Student: The target is the small heat shock protein Hsp-12.2 from Caenorhabditis elegans: MSAIEVTADAASTWDWPLQHNDGVVKVHNTKEKFEVGLDVQFFTPKEIEVKVSGQELLIHCRHETRSDNHGTVAREINRAYKLPDDVDVSTVKSHLATRGVLTITASKKA

The starting binder is a nanobody: QLQLVESGGGLVQPGGSLRLSCAASGFLFDFYPMAWVRQPHGKGLEYIATIDNERGRAWYSDSVKGRFTISRDNAKNTLYLQMNSLKPEDTAMYYCARLVQYDGRAILEYKGQGTQVTVSS

Here is the predicted structure of the unmutated complex.
């Protein structure tokens, strides 16, 4: 089995910057509420697992191998997100909107 | 309990190579971006390389780009730094660090005890 070289456009940035919002499409953090939107467009609700551990949000998305006329594909996302200290973690809710945005909301502590 | 244990440091001549390892435990390793940071004696911490949790996407500081390679093995919960063409200015304590996404960016959350790298004739 021989590997095929992957070439890239010269203008592309291929270093992953720490500050890049890989998949985060929205963040609202106010005195009243917290909200984050994550792009999970390839996953159904059953394929998405959201957990809260301490002050952290753990998101695991995985789908079974899918096939079409051109090949097979499998995807998995593992993401930890630190919640602001003023978030009441007992109020965390998640909702998968149309267009594949997972919206996580929470209230602030009194 | 969360632990990050670095190893592989030592004394090496200029132009030499070292491979650092960091054994991680007590957390879901494949959920977190990781980094190597270093601290030259009497100076502050410097990020030298980061790697996302999906392996293959990495960032390097200009001072090490082309000479150092960060990698990770999520099955073994281990982070690596291959250091080639070492220079005296690479002398520092090297720390393995766990990052976390916060407010749209990755931040340093934990680091280990470090391993000393000394580059000297």
């Amino acid at each position: 089995m021989s590997a095929i070289e992957v070439t890239a456009d010269a203008a592309s940035t291929w270093d992953w910057p720490l500050q890049h919002n890989d998949g985060v499409v929205k963040v609202h953090n106010t005195k009243e509420k917290f909200e984050v939107g994550l792009d999970v467009q390839f996953f159904t609700p059953k394929e998405i697992e959201v957990k809260v551990s301490g002050q952290e949000l753990l998101i695991h998305c995985r789908h079974e191998t899918r096939s079409d006329n051109h090949g097979t594909v499998a995807r998995e996302i593992n993401r930890a997100y630190k919640l602001p200290d003023d978030v009441d973690v007992s109020t965390v809710k998640s909702h998968l909107a149309t267009r594949g945005v997972l919206t996580i909301t929470a209230s602030k502590k009194a | 309990q969360l632990q990050l244990v670095e190893s592989g440091g030592g004394l090496v001549q200029p132009g030499g190579s070292l491979r650092l390892s960091c054994a991680a435990s007590g957390f879901l390793f494949d959920f977190y971006p990781m980094a190597w940071v270093r601290q030259p004696h009497g100076k502050g911490l410097e990020y030298i390389a980061t790697i996302d949790n999906e392996r293959g996407r990495a960032w390097y500081s200009d001072s090490v780009k082309g000479r150092f390679t960060i990698s990770r093995d999520n099955a073994k919960n281990t982070l690596y730094l291959q250091m080639n063409s070492l220079k005296p200015e690479d002398t520092a304590m090297y720390y393995c660090a766990r990052l976390v996404q916060y407010d749209g960016r990755a931040i340093l959350e934990y680091k280990g005890q470090g391993t000393q790298v000394t580059v000297s004739s």

How does it sit on the target?

Tutor: Every structure and effect on binding here comes from computational prediction, not measurement. Numbering is sequential along each chain, with no antibody scheme.

Of the binding loops, CDR1 lays Phe31 against the target's strand residues Leu58, His60, Asn78 and Arg79. In CDR2, Asn53 hydrogen-bonds to the backbone of target Asn78. CDR3 runs along target Ala80 to Pro84, and its Arg98 forms a salt bridge with target Glu56.

Student: What does Y32D do in CDR1?

Tutor: Predicted affinity is much lower. Tyr32 hydrogen-bonds to target Glu56 and covers target Ala80, while the mutant has no reliable pose. Aspartate probably suffers from both losing the ring and bringing negative charge near a glutamate.

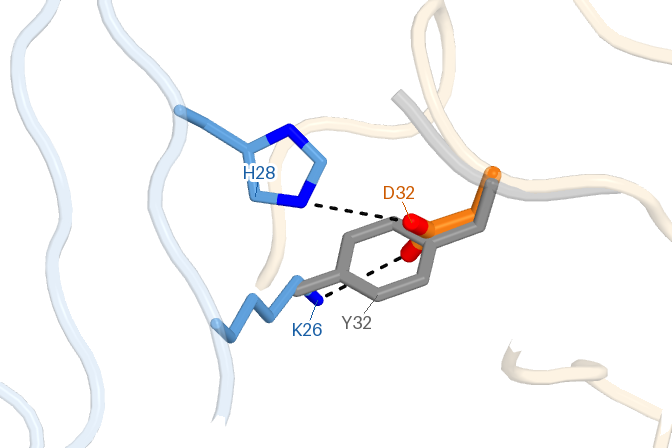
Y32D near target Lys26 and His28, with the old side chain gray, the new one orange and target residues blue. Each close-up shows one of several predicted models, with close polar atoms joined by dashes; the description keeps to bonds found in a majority of the models.

Student: What about P33F with D52L?

Tutor: The pair is predicted to be harmless, but no improvement. Phe33 reaches target Trp16 and Arg79, where proline has no steady contact. Leu52 also meets Trp16 and removes a like charge near target Asp22. These contacts look useful and don't explain the flat result. The starting design remains the baseline.

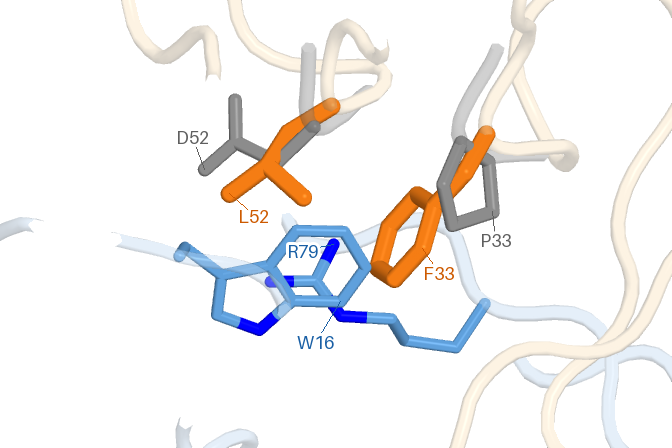
P33F and D52L with target Trp16 and Arg79.

Student: And W59Y with D103I?

Tutor: This mutant is expected to be a weaker binder. In the baseline, Trp59 grazes target Asp15 and Trp16, and Asp103 in CDR3 hydrogen-bonds through its backbone to target Tyr81. The mutant cannot be placed with confidence, and either mutation could be responsible.

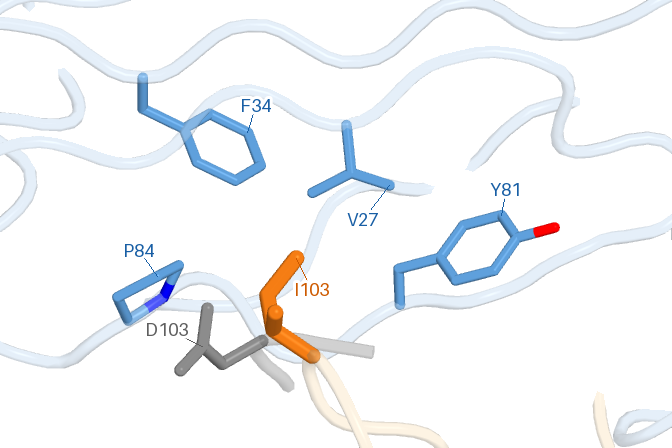
D103I with target Val27, Phe34, Tyr81 and Pro84.

Student: How do V100T and A106M fare in CDR3?

Tutor: The predicted effect is negative. Val100 rests on target Ala80, Tyr81 and Lys82, and Ala106 on target Leu18. The new pose is uncertain. Threonine may bury an unpaired hydroxyl, or methionine may crowd its neighbors.

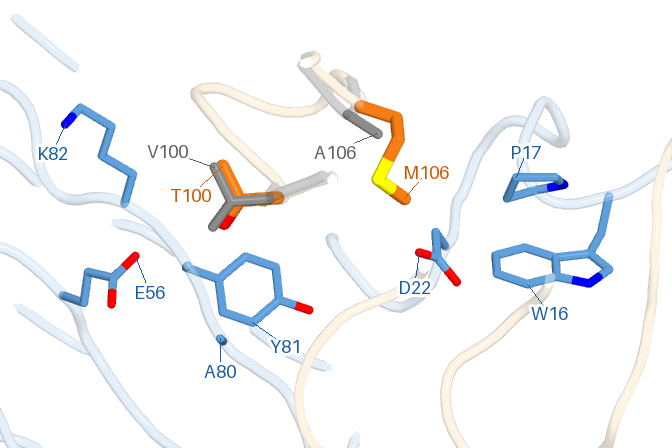
V100T and A106M with target residues including Trp16, Ala80, Tyr81 and Lys82.

Student: And V100I with Q101E?

Tutor: Predicted affinity is higher, and this becomes the baseline. Ile100 keeps valine's contacts and also reaches target Glu56. Glu101 retains the packing against target Tyr81 and the backbone hydrogen bond with target Lys82, and adds a salt bridge to target Arg79. Fuller packing and charge pairing may both contribute.

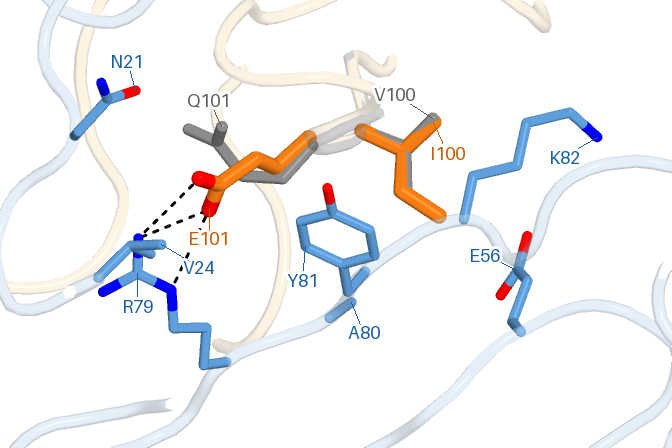
V100I and Q101E with target residues including Glu56, Arg79, Tyr81 and Lys82.

Student: What happens with R55E, A106M and E109S?

Tutor: Together they are computed to be very unfavorable. In the baseline, Arg55 pairs with target Asp22, Ala106 touches target Leu18, and Glu109 pairs with target Lys82 while lying near target Glu56. No dependable pose emerges for the mutant. Reversing the charge facing Asp22 is one plausible cause, but it isn't isolated.

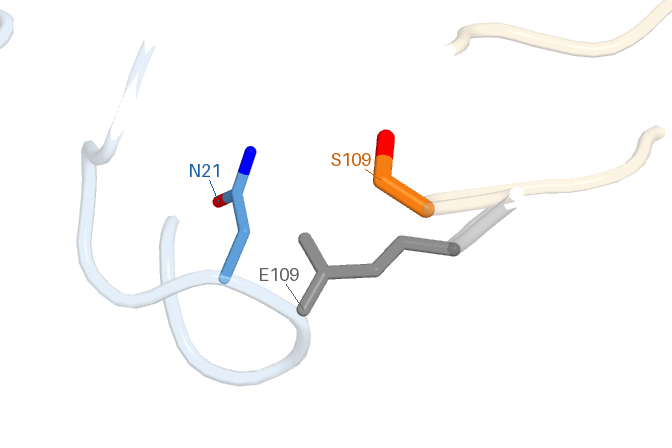
E109S with target Asn21.

Student: What about I100L alone?

Tutor: Predicted affinity is far lower. Ile100 fits against target Glu56, Ala80, Tyr81 and Lys82, whereas leucine leaves the pose unresolved. The two are the same size, so shape probably matters. Isoleucine and valine branch next to the backbone, which suits an extended chain. Threonine does too, but is polar.

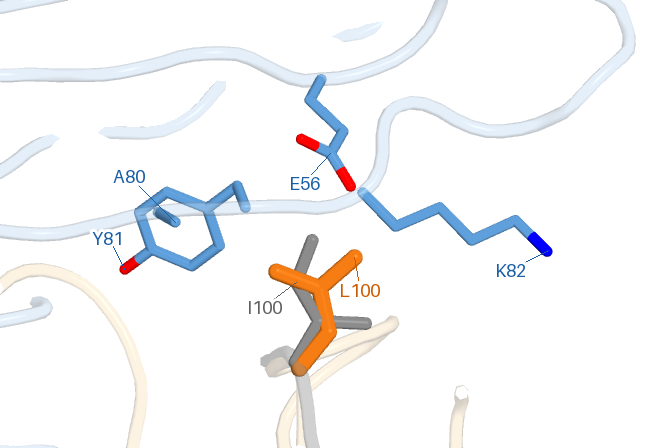
I100L with target Glu56, Ala80, Tyr81 and Lys82.

Student: And Y32F alone?

Tutor: It is predicted to be very harmful. Phenylalanine lacks the hydroxyl that Tyr32 offers to target Glu56, and the mutant finds no convincing placement. That hydrogen bond seems important in this baseline.

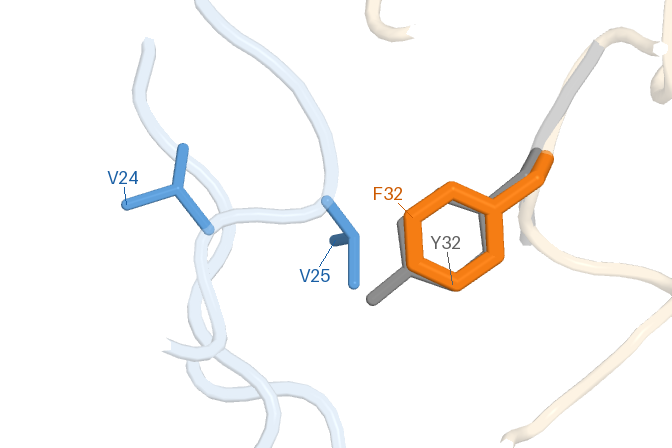
Y32F with target Val24 and Val25.

Student: What do D30Q and E101Y do?

Tutor: Predicted affinity is about the same, so neither is kept. Gln30 packs against target Asn78, which aspartate only brushes. Tyr101 loses the salt bridge to target Arg79 but keeps the contacts with target Tyr81 and Lys82. The pose shifts, bringing the nanobody's framework against the target's N-terminus and separating Arg55 from target Asp22. Gains and losses may cancel.

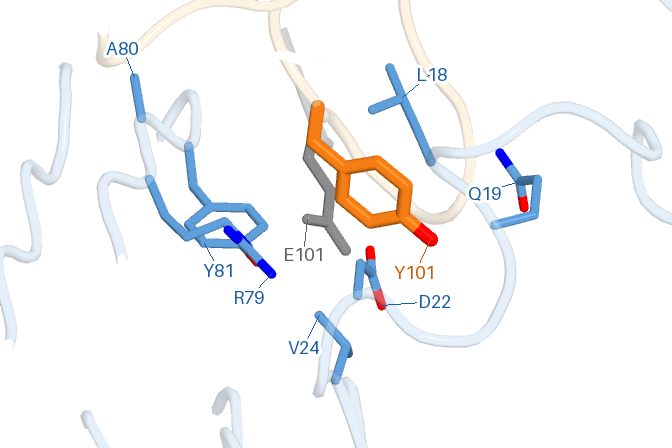
E101Y with target residues including Asp22, Arg79 and Tyr81.

Student: How about I100W with E109P?

Tutor: This is expected to be a much weaker binder. It replaces the closely packed Ile100 and removes the Glu109 salt bridge to target Lys82, leaving no trustworthy pose. Tryptophan may be too bulky, and proline may distort the base of CDR3.

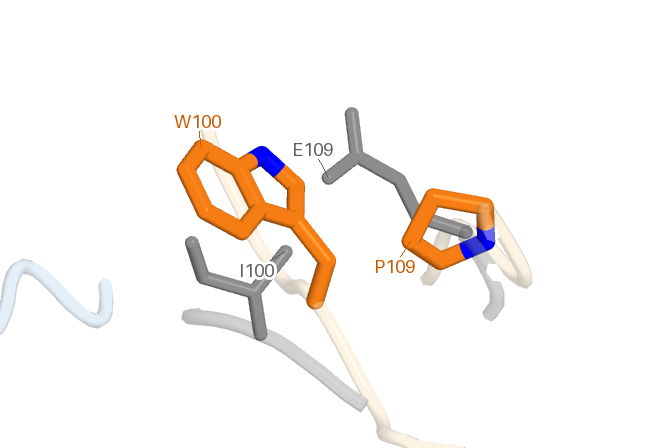
I100W and E109P in the binder.

Student: And T50S, at the start of CDR2?

Tutor: The predicted effect is neutral, and the baseline stays. Thr50 lies against target Trp16, whereas serine only skims target Leu18. The binder's Pro33 and Asp52 pick up contacts with Trp16, perhaps compensating, while its Arg55 salt bridge disappears.

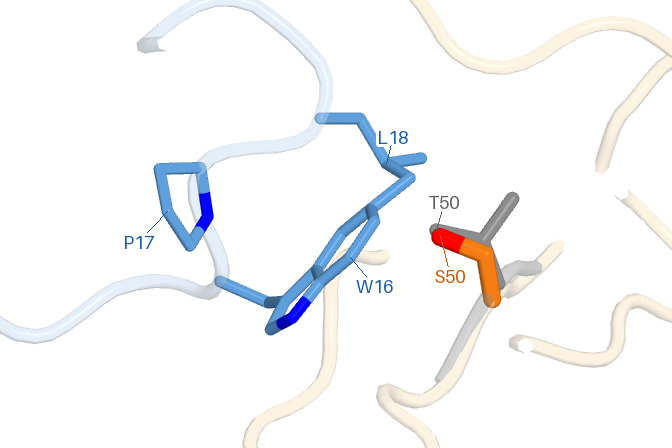
T50S with target Trp16, Pro17 and Leu18.

Student: What about E54L and R57F in the same loop?

Tutor: The pair is computed to be unfavorable. Leu54 still touches target Ile77 and Asn78 but cannot make glutamate's hydrogen bond to the Asn78 backbone. Position 57 moves from target Trp14 to Trp16. Elsewhere, Phe31 leaves target Arg79 and Arg55 leaves target Asp22. These losses may outweigh new contacts such as Trp59 on target Pro17.

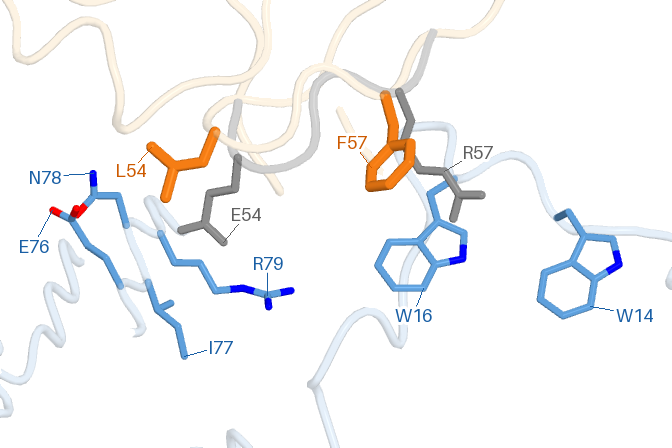
E54L and R57F with target residues including Trp14, Trp16, Ile77 and Asn78.

Student: And L28M with F31N in CDR1?

Tutor: The predicted effect is strongly negative. Leu28 hardly meets target Leu58, but Phe31 spreads across target Leu58, His60, Asn78 and Arg79. Swapping that ring for a small amide is the likelier cause, though the mutations come together and the new pose is unreliable.

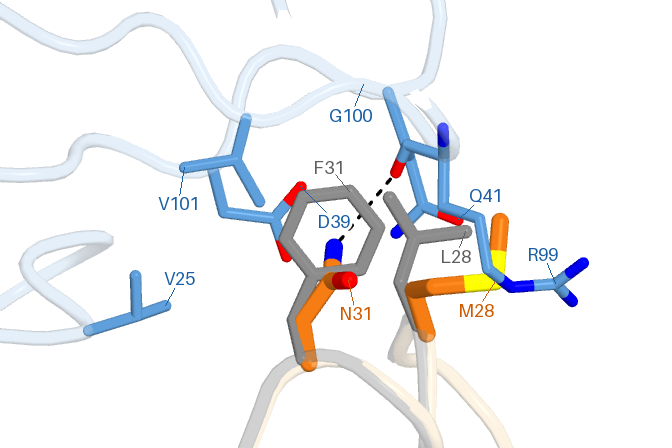
F31N and L28M with target residues including Val25, Asp39 and Gln41.

Student: How does the mutant with R55G, R57K and E101Q compare?

Tutor: It is expected to be a far weaker binder. In the baseline, Arg55 and Glu101 form salt bridges with target Asp22 and Arg79 respectively, and Arg57 leans on target Trp14. Glycine and glutamine cannot make those bridges, and the mutant's placement is in doubt. The contacts explain this only partly, since D30Q with E101Y loses both bridges at no clear predicted cost. Glycine may also make CDR2 too flexible.

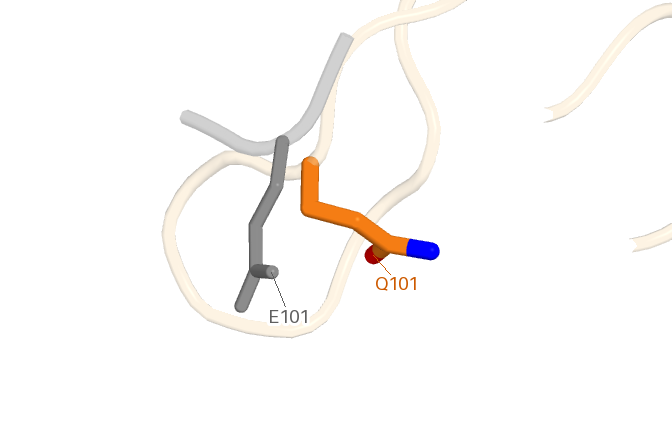
E101Q in the binder.

Student: What do Y32F, I107E and E109S do together?

Tutor: They are predicted to be helpful, and all three enter the baseline. Phe32 packs against target Glu56, Leu58 and Ala80. Glu107 forms a salt bridge with target Lys82, which isoleucine only grazes. Ser109 gives up its position's bridge to that lysine, but also removes a negative charge near Glu56. The binder's Arg55 bridge is lost.

Since Y32F alone is computed to be very unfavorable, context matters. Moving the acid from 109 to 107 may ease repulsion enough to make the hydroxyl dispensable.

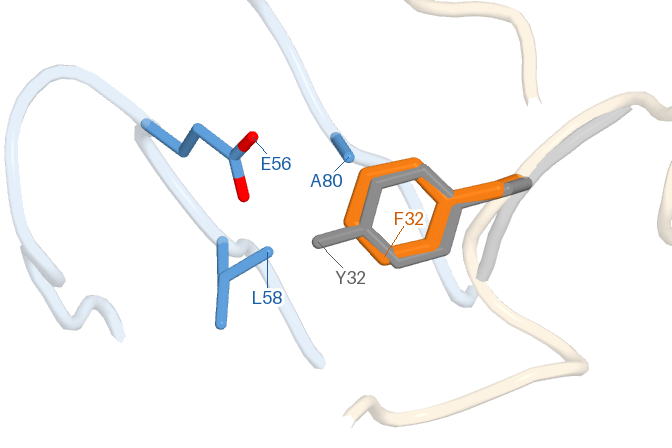
Y32F with target Glu56, Leu58 and Ala80.

Student: How does F32H fare?

Tutor: Predicted affinity is essentially unchanged, so Phe32 stays. Histidine keeps the contact with target Ala80 but not those with Glu56 and Leu58. In possible compensation, Phe31 gains a backbone hydrogen bond with Ala80, and Thr50 meets target Trp16 and Pro17.

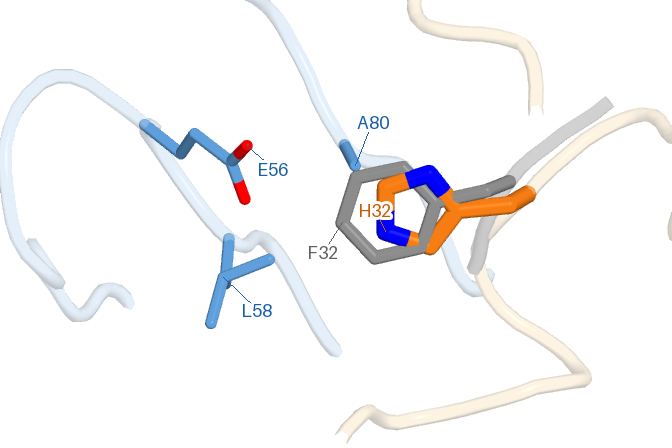
F32H with target Glu56, Leu58 and Ala80.

Student: And D103L?

Tutor: The mutant is expected to be a stronger binder and becomes the baseline. Asp103 has no steady contact by this stage, while leucine rests against target Asn29. The pose shifts, and Phe32 leaves target Glu56 and Leu58. The gain may come from how leucine packs in this baseline, rather than from any nonpolar side chain, since D103I with W59Y is computed to be unfavorable in the starting design.

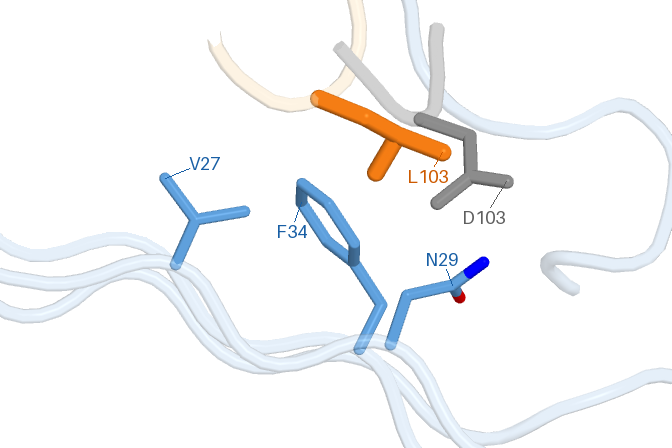
D103L with target Val27, Asn29 and Phe34.

Student: Which design is best overall?

Tutor: It carries Y32F, V100I, Q101E, D103L, I107E and E109S: QLQLVESGGGLVQPGGSLRLSCAASGFLFDFFPMAWVRQPHGKGLEYIATIDNERGRAWYSDSVKGRFTISRDNAKNTLYLQMNSLKPEDTAMYYCARLIEYLGRAELSYKGQGTQVTVSS

Its predicted affinity is much higher than the starting design's, with moderate confidence in the modelled interface.

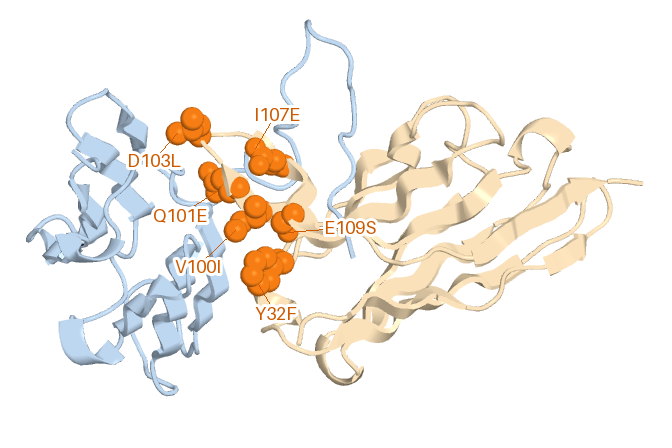
The final complex, with the target pale blue, the binder pale orange and the mutated side chains as orange spheres.

Student: So what does this target want from a binder?

Tutor: The predictions favor close packing along the target strand from Asn78 to Lys82. On the binder, that means an aromatic Phe31, a nonpolar, beta-branched Ile100, backbone pairing at 101, and leucine at 103. Position 32 suits a ring, with the need for a hydroxyl depending on its surroundings. Complementary charges border this core: binder Arg98, Glu101 and Glu107 face target Glu56, Arg79 and Lys82 respectively.

The predictions disfavor aspartate at 32 and leucine at 100. Less certainly, because these occur only in combinations, they disfavor polar or bulky residues at 100 and a small polar residue at 31. Extra contacts around target Trp16 bring no clear predicted gain.